The target was the Bradyrhizobium phosphate regulon response regulator PhoB: MEVPKNQASKQLSDGDEQSNSARVACSRDHLEFLDVVMDVRTQRVSRSGRPIKMRPVEFRLLQYFLEHPQQVFSRAELLSSIWGQHLHVVSRTVDVHVGRLRKALNKNGQPNCIRTVHSRGYSLDAQD

The starting binder was an antibody Fv: VH: EVTLKESGPALVKPTQTLTLTCTFSGFSLSTSDVEVGWIRQPPGKALEWLANIDSNDNKEYNPSLKNRLTISKDTSKNQVVLTMTNMDPVDTATYYCARDYWKGLDVWGQGTMVTVSS VL: DIQMTQSPSSLSASVGDRVTITCLASNDIYGSLAWYQQKPGKAPKLLIYAADKLESGVPSRFSGSGSGTDYTLTISSLQPEDFATYYCQQDFSNIWTFGGGTKVEIK

This is the structural model for those sequences.
């Protein structure tokens, strides 16, 4: 990513897709994997173009998965990354919020894309 | 229209078990990103959360009261039930049920006053 | 557990005043905070969700702000019907924790 050279990259350019330069500059706040799309700036998530409502914590969890697609995270890693080390919560907290995130993403029969890796944790992945 | 209503006894003797039922309409706990929870408020005091249950049957309890509380749901009857054991006069309060629909407790019941005395 | 410290515990203000109520979380809650208004004898009413989103039907004089551990409810021009107790609440963890409340009295 080359934000730093910018100038803003910001402005420019229509020609990049170029022609989507403004959207490309916004796309560093634009995360996607398969048909899941997140706009970090506007705090919006969609799947196959359908908007998905979620709480701030599920949004944060999904953002973390989208920043590291296909990486397997242990419950301890997710707990530390999302809830931090100052909060006395247990690894079950991760399971609860992954479950809520799955329910939001899989609505209307959409395929599951948060894979449980038995005894290891969770991954944003094409198949479950 | 979404509504919730609490029902149960108005008077409970010390050491008895309180059972409260929240009956709701306009949504289902079987199909959505919804939670129902119980909150109490002693007269003139702050709100205190007790327990909640979501559509996936995940349950959470106030840690200071965890050993006295049980929450369950009957999705076919649109009900959530709270049981609180070993009641004491300090548990005298108005008890509310409320719905959390991804954005906070957006609909509350009217509340039911429970008095604990001999 | 996450503790929510709300201040002040009470305040008095005149109609038209700008009123500010603060809620401090013991941990970062990443905007998972709601504000409620409760009038005497009534159930609480949701005002603000996700720290700064106004619930439908709530007057625009109410606003929420903050991030991290520090959150604020502001009433830009206090009205007589705003006499009430206000509560913040976090749901970042699985536990719903309320602040101690702020009673707003109109002079």
């Amino acid at each position: 990513m080359e934000v730093p050279k910018n100038q803003a990259s910001k402005q420019l350019s229509d020609g990049d897709e170029q022609s989507n330069s403004a959207r490309v500059a916004c796309s560093r706040d634009h995360l996607e994997f398969l048909d899941v799309v997140m706009d970090v700036r506007t705090q919006r998530v969609s799947r196959s173009g359908r908007p998905i409502k979620m709480r701030p914590v599920e949004f944060r969890l999904l953002q973390y998965f989208l920043e590291h697609p296909q990486q397997v995270f242990s419950r301890a890693e997710l707990l530390s990354s999302i809830w931090g080390q100052h909060l006395h919560v247990v690894s079950r907290t991760v399971d609860v919020h992954v479950g809520r995130l799955r329910k939001a993403l899989n609505k209307n029969g959409q395929p599951n894309c948060i894979r449980t890796v038995h005894s290891r944790g969770y991954s944003l992945d094409a198949q479950d | 229209e979404v509504t919730l209503k609490e029902s149960g006894p108005a008077l409970v003797k010390p050491t008895q078990t309180l059972t409260l039922t929240c009956t709701f309409s306009g949504f289902s706990l079987s199909t959505s990103d919804v939670e129902v929870g119980w909150i109490r408020q002693p007269p003139g005091k702050a709100l205190e959360w007790l327990a909640n249950i979501d559509s996936n049957d995940n349950k959470e309890y106030n840690p200071s009261l965890k050993n006295r509380l049980t929450i369950s749901k009957d999705t076919s009857k649109n009900q959530v039930v709270l049981t609180m054991t070993n009641m004491d006069p300090v548990d005298t309060a108005t008890y509310y049920c409320a719905r959390d629909y991804w954005k906070g407790l957006d609909v509350w019941g009217q509340g039911t006053m429970v008095t604990v005395s001999s | 557990d996450i503790q929510m410290t709300q201040s002040p515990s009470s305040l008095s203000a005149s109609v038209g005043d700008r009123v500010t109520i603060t809620c401090l979380a013991s941990n970062d809650i990443y905007g998972s905070l709601a504000w409620y208004q409760q009038k005497p004898g009534k159930a609480p009413k949701l005002l603000i969700y996700a720290a700064d989103k106004l619930e439908s039907g709530v007057p625009s004089r109410f606003s929420g702000s903050g991030s991290g551990t520090d959150y604020t409810l502001t009433i830009s021009s206090l009205q007589p019907e705003d006499f009430a107790t206000y509560y913040c609440q976090q749901d970042f963890s699985n536990i719903w924790t309320f602040g101690g409340g702020t009673k707003v009295e109109i002079k």

Binder residues are labelled HC (heavy chain) or LC (light chain), and unlabelled residues are the target's. Numbering is sequential along each chain. All structures and binding changes were computed, not measured.

The site mixed positive side chains (K53, R55, R60, R92, R100, K103) with nonpolar ones (P56, V57, W83, V96). At the start, HC E35, HC D100 and LC D91 made salt bridges to R55, while LC F92 lay against V57, W83 and L87.

## Mutant 1: HC 35 and LC 30

Put simply, E to D at HC position 35 with Y to E at LC position 30 was predicted to make the binder stick less tightly. HC E35 had paired with R55 and R100, and LC Y30 had both packed against R60 and hydrogen-bonded to it. The mutant could not be placed reliably, and neither swap could be blamed alone.

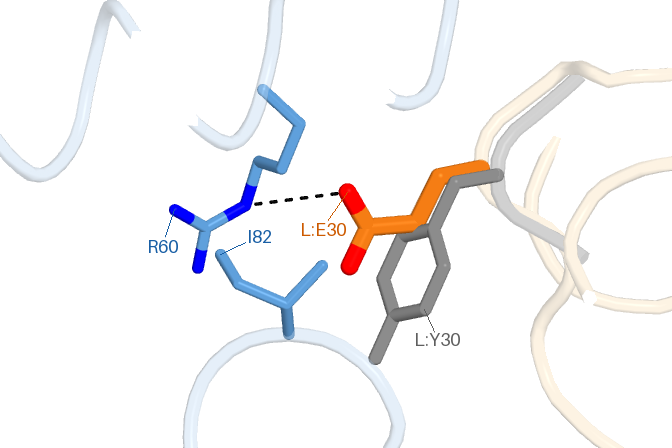
Y to E at LC position 30 near target R60 and I82, with the old side chain gray, the new one orange and target residues blue. Throughout, dashed lines are the polar contacts of just the one model drawn; the description keeps to bonds found in a majority of the models.

## Mutant 2: LC 32

The thing to know about S to T at LC position 32 is that it weakened the predicted interaction. The serine had only grazed P56 and V57. Threonine's extra methyl may have crowded this spot, but there was no dependable structure to check.

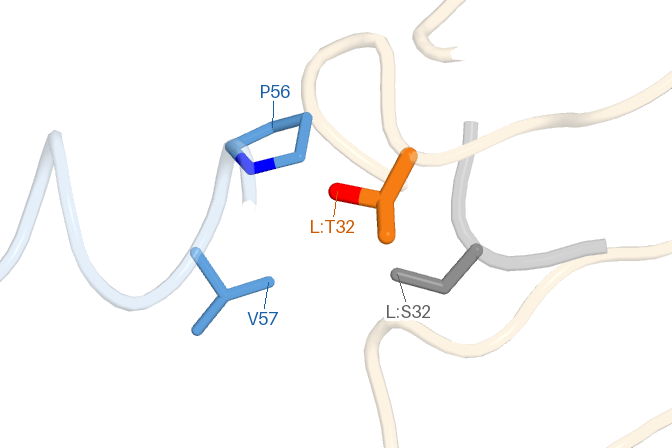
S to T at LC position 32, with target P56 and V57.

## Mutant 3: LC 31 and 32

For this binder, G to Y at LC position 31 with S to G at LC position 32 helped predicted binding, and the mutant became the working design. LC G31 had just brushed P56, whereas the tyrosine rested against Q43. LC G32 kept a faint contact with P56.

The binder also shifted. HC D33 and HC D100 gained backbone hydrogen bonds to R55, and LC F92 reached R60, while HC S55, HC K59 and LC N27 lost their holds on K103, R92 and L87, respectively. The benefit may have come from this reseating as much as from either side chain.

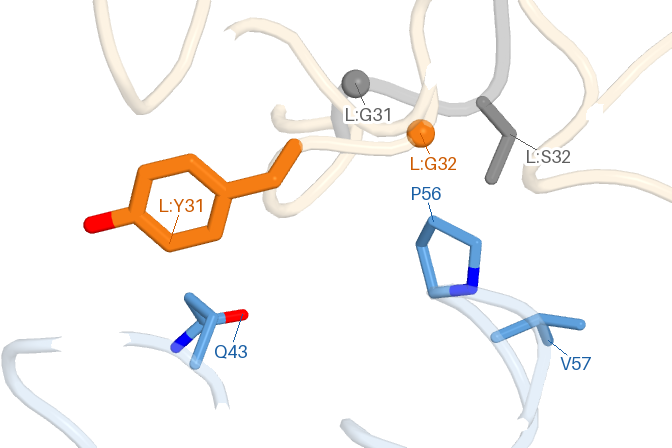
G to Y at LC position 31 and S to G at LC position 32, with target Q43, P56 and V57.

## Mutant 4: HC 54 and LC 92

D to S at HC position 54 with F to L at LC position 92 made the modelled grip far looser. HC D54 had formed a salt bridge with R100, and LC F92 had nestled among P56, V57, R60, I82 and W83. Losing the charge or the ring could have been costly, though the new binding mode remained uncertain.

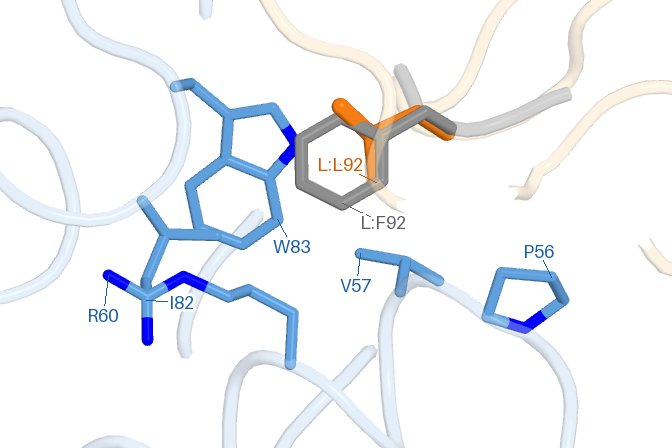
F to L at LC position 92, overlaid on the earlier pose, with target P56, V57, R60, I82 and W83.

## Mutant 5: HC 35 and 58

E to F at HC position 35 with N to I at HC position 58 greatly strengthened the predicted interaction, and both swaps entered the working design. HC F35 traded salt bridges with R55 and R100 for packing against them, plausibly because arginine's flat, charged end sits well on an aromatic ring. HC I58 met V96 as the asparagine had, but with a nonpolar surface. HC W102 also gained packing on R55. Each swap's share was unresolved.

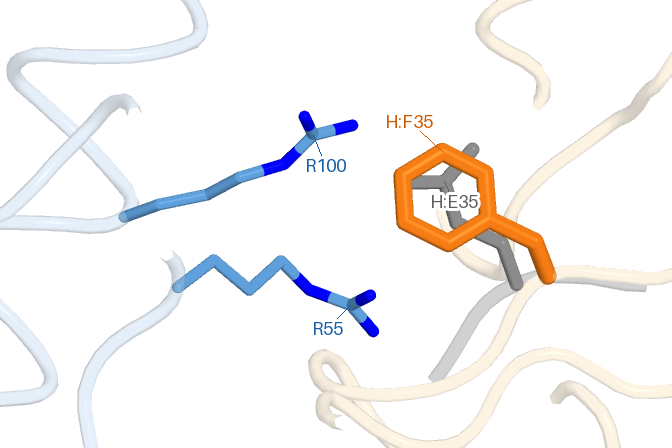
E to F at HC position 35, with target R55 and R100.

## Mutant 6: HC 35

For this binder, F to D at HC position 35 badly hindered predicted binding. Salt bridges to R55 and R100 replaced the ring's packing, and HC D33 lost its backbone hydrogen bond to R55. Covering these arginines seemed to be worth more here than matching their charge, perhaps because an acid pays heavily to shed its water.

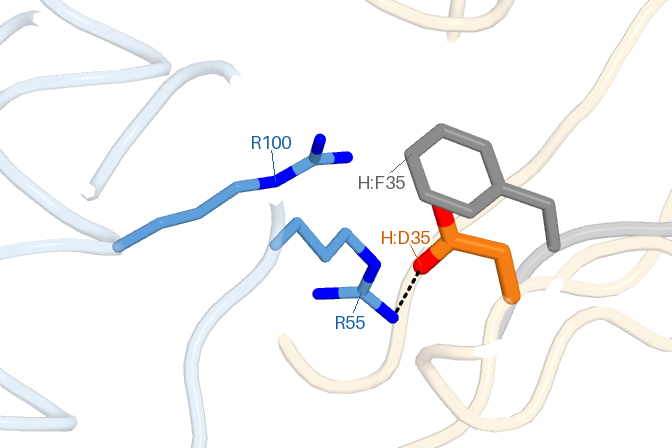
F to D at HC position 35, with target R55 and R100.

## Mutant 7: HC 58 and LC 92

Put simply, I to D at HC position 58 with F to L at LC position 92 was predicted to make the binder stick far less tightly. One swap put a charge where isoleucine had met V96, and the other removed the ring from the patch around V57. No trustworthy pose emerged, so lost packing was only a likely cause.

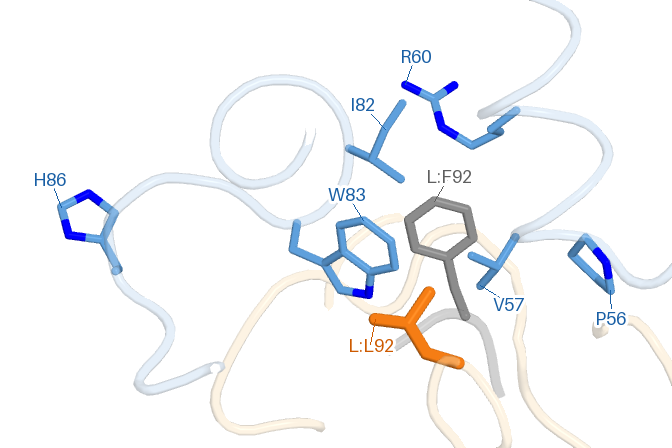
F to L at LC position 92, with target P56, V57, R60, I82, W83 and H86.

## Mutant 8: HC 32 and 101

S to T at HC position 32 with Y to N at HC position 101 weakened the computed interaction. HC S32 had leaned on K103, but the threonine held no lasting contact. HC position 101 only skimmed R55 before and after. This pointed toward the K103 contact, although the tyrosine might also have supported its own loop.

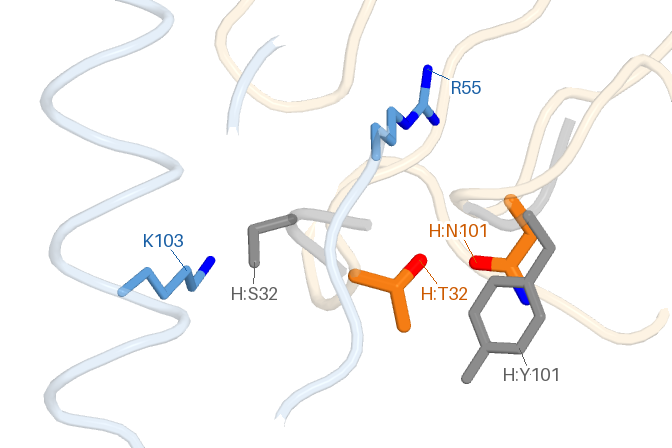
S to T at HC position 32 and Y to N at HC position 101, with target R55 and K103.

## Mutant 9: HC 35 and 60

F to R at HC position 35 with E to F at HC position 60 severely hindered modelled binding. HC R35 brought a positive charge close to R55 and R100, where the ring had packed, and the binder moved. HC position 60 merely exchanged a glancing contact with R92 for one with T93, so repulsion was the likelier explanation.

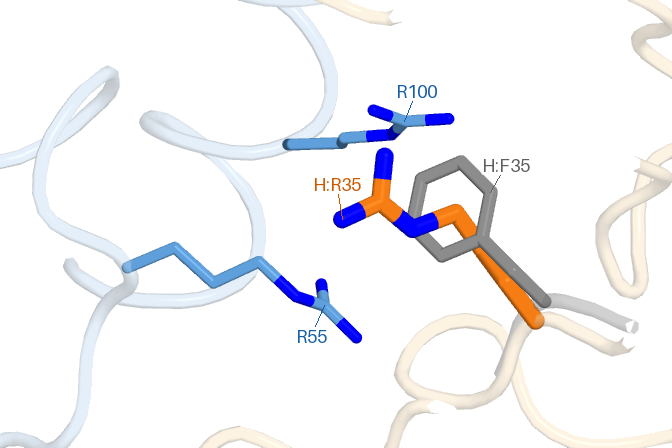
F to R at HC position 35, with target R55 and R100.

## Mutant 10: LC 30 and 92

With Y to E at LC position 30 and F to L at LC position 92, the binder was expected to stick much less tightly. Both rings had lain against R60, so the pair of swaps probably stripped its aromatic cover. The model offered no reliable placement to confirm this.

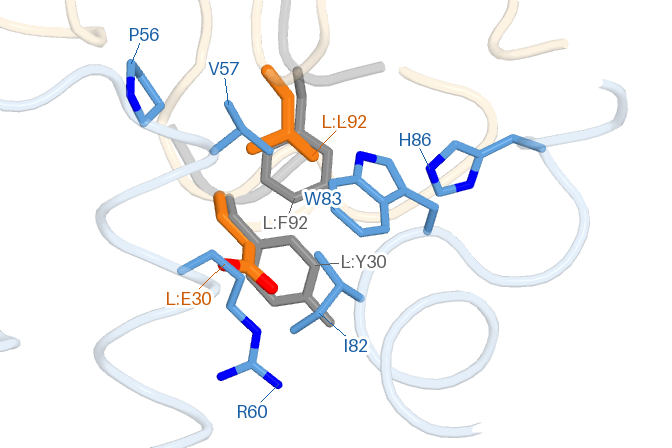
Y to E at LC position 30 and F to L at LC position 92, overlaid on the earlier pose, with target P56, V57, R60, I82, W83 and H86.

## Mutant 11: HC 58 and LC 94

The thing to know about I to E at HC position 58 with N to V at LC position 94 is that it weakened the predicted interaction. HC E58 gave up packing on V96 for a salt bridge with R92. LC V94 settled against H97, whereas the asparagine had only brushed V89 and T93. The new contacts apparently did not repay the loss at V96.

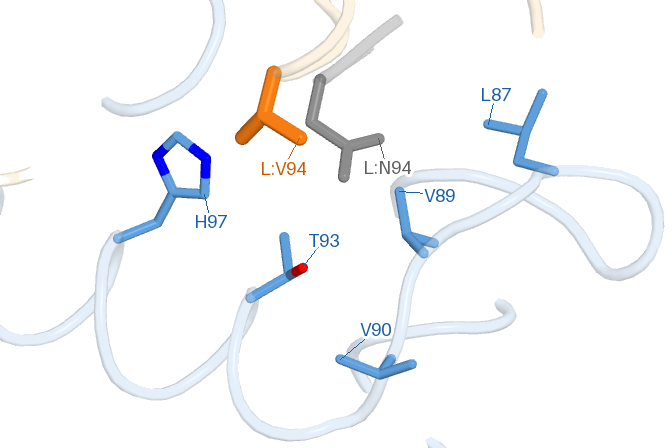
N to V at LC position 94, with target L87, V89, V90, T93 and H97.

## Mutant 12: HC 58

For this binder, I to T at HC position 58 hindered predicted binding. Packing on V96 dwindled to light contact with V96 and R100. Threonine is branched like isoleucine but smaller and more polar, which suggested that nonpolar bulk mattered here.

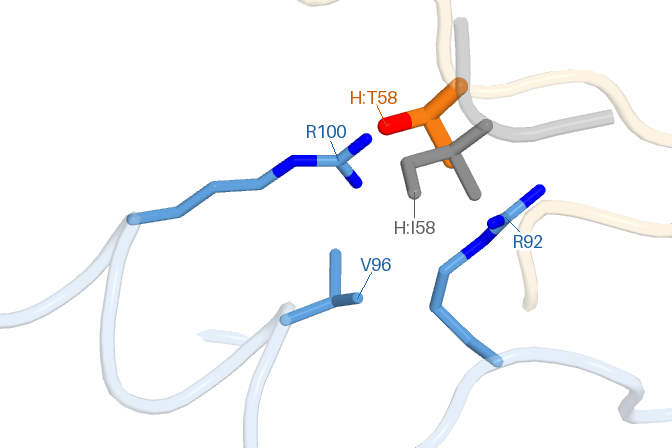
I to T at HC position 58, with target R92, V96 and R100.

## Mutant 13: HC 101

Put simply, Y to E at HC position 101 was predicted to make the binder stick more tightly, and it joined the working design. The tyrosine had hardly reached R55, while HC E101 made a backbone hydrogen bond to it. The added negative charge may also have suited this basic surface, though no salt bridge appeared.

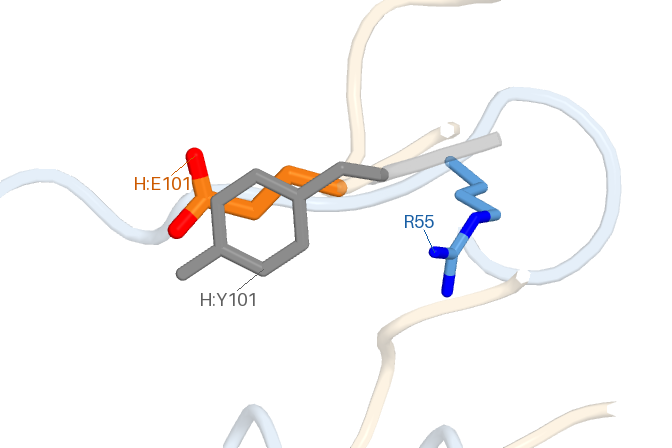
Y to E at HC position 101, with target R55.

## Mutant 14: HC 60 and LC 30

E to D at HC position 60 with Y to I at LC position 30 sharply weakened the computed interaction. HC E60 had no stable contact by then, while LC Y30 had packed against R60. That made the lost ring the stronger suspect, but the mutant's pose was too uncertain to say more.

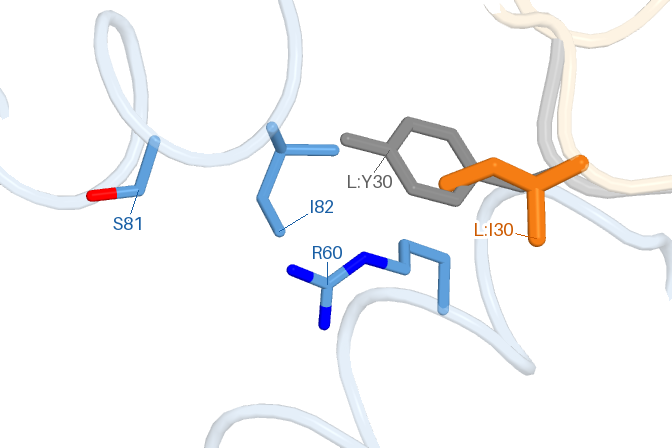
Y to I at LC position 30, with target R60, S81 and I82.

## Mutant 15: LC 31

Y to Q at LC position 31 hindered predicted binding. Both side chains lay against Q43, so the contacts did not explain the drop. The ring may simply have offered a broader, stiffer surface.

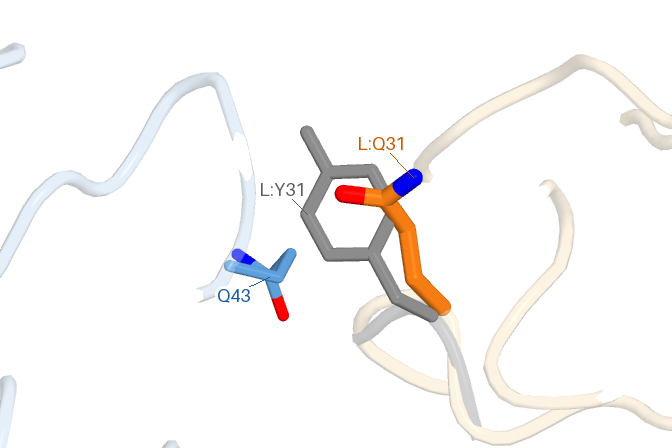
Y to Q at LC position 31, with target Q43.

## Mutant 16: HC 102

W to E at HC position 102 loosened the modelled grip. The tryptophan had packed against target K53, whereas the glutamate only grazed it and R55. LC K53 also lost its hydrogen bond to the T42 backbone. As at HC position 35, a ring appeared to serve better than an opposite charge.

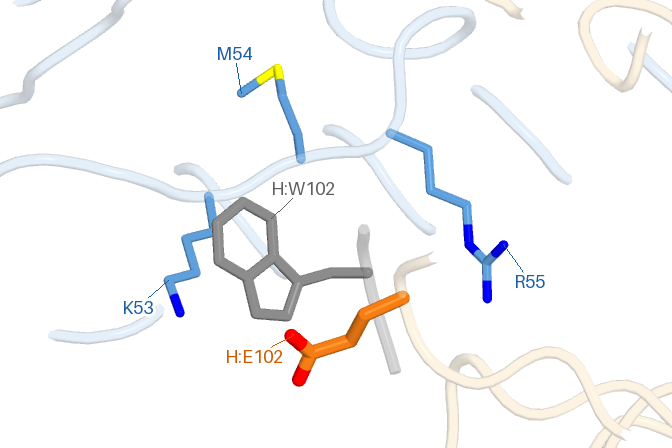
W to E at HC position 102, with target K53, M54 and R55.

## Mutant 17: LC 30

The thing to know about Y to Q at LC position 30 is that it greatly weakened the predicted interaction. Glutamine still lay against R60, though LC N27 stopped packing on H86. This lone swap suggested that touching R60 was not enough and that the ring mattered, consistent with the earlier glutamate and isoleucine mutants.

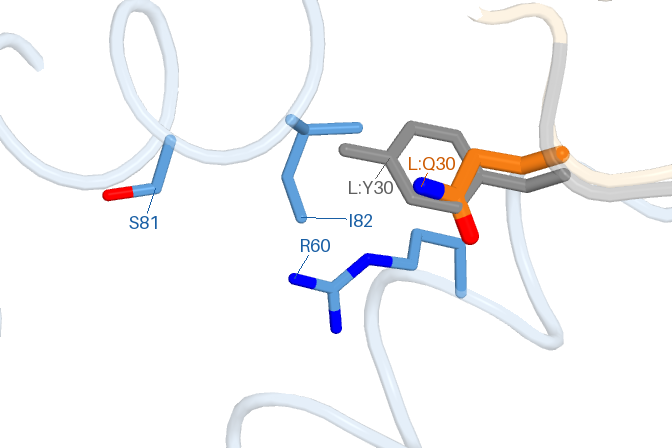
Y to Q at LC position 30, with target R60, S81 and I82.

## Final design and target preferences

The best design was mutant 13: VH: EVTLKESGPALVKPTQTLTLTCTFSGFSLSTSDVFVGWIRQPPGKALEWLANIDSNDIKEYNPSLKNRLTISKDTSKNQVVLTMTNMDPVDTATYYCARDEWKGLDVWGQGTMVTVSS VL: DIQMTQSPSSLSASVGDRVTITCLASNDIYYGLAWYQQKPGKAPKLLIYAADKLESGVPSRFSGSGSGTDYTLTISSLQPEDFATYYCQQDFSNIWTFGGGTKVEIK

It carried HC F35, HC I58, HC E101, LC Y31 and LC G32. Its predicted binding was far better than the start's, with moderate confidence in the modelled interface.

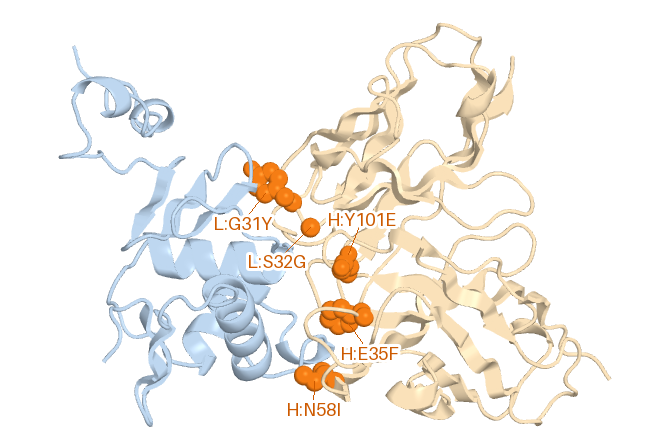
The whole final complex, with the target pale blue, the binder pale orange and side chains that differ from the start as orange spheres.

The predictions favored aromatic rings against the target's long polar side chains: HC F35 on R55 and R100, HC W102 on K53, LC Y30 on R60 and LC Y31 on Q43. They also favored nonpolar bulk at HC position 58, against V96. LC F92 probably anchored the patch around V57, although it was never swapped alone.

Acids fitted around these rings, with HC D33, HC D100 and HC E101 at R55 and HC D54 at R100. The predictions argued against aspartate or arginine at HC position 35, polar residues at HC position 58, threonine at LC position 32, and giving up a well-packed side chain just to gain a salt bridge.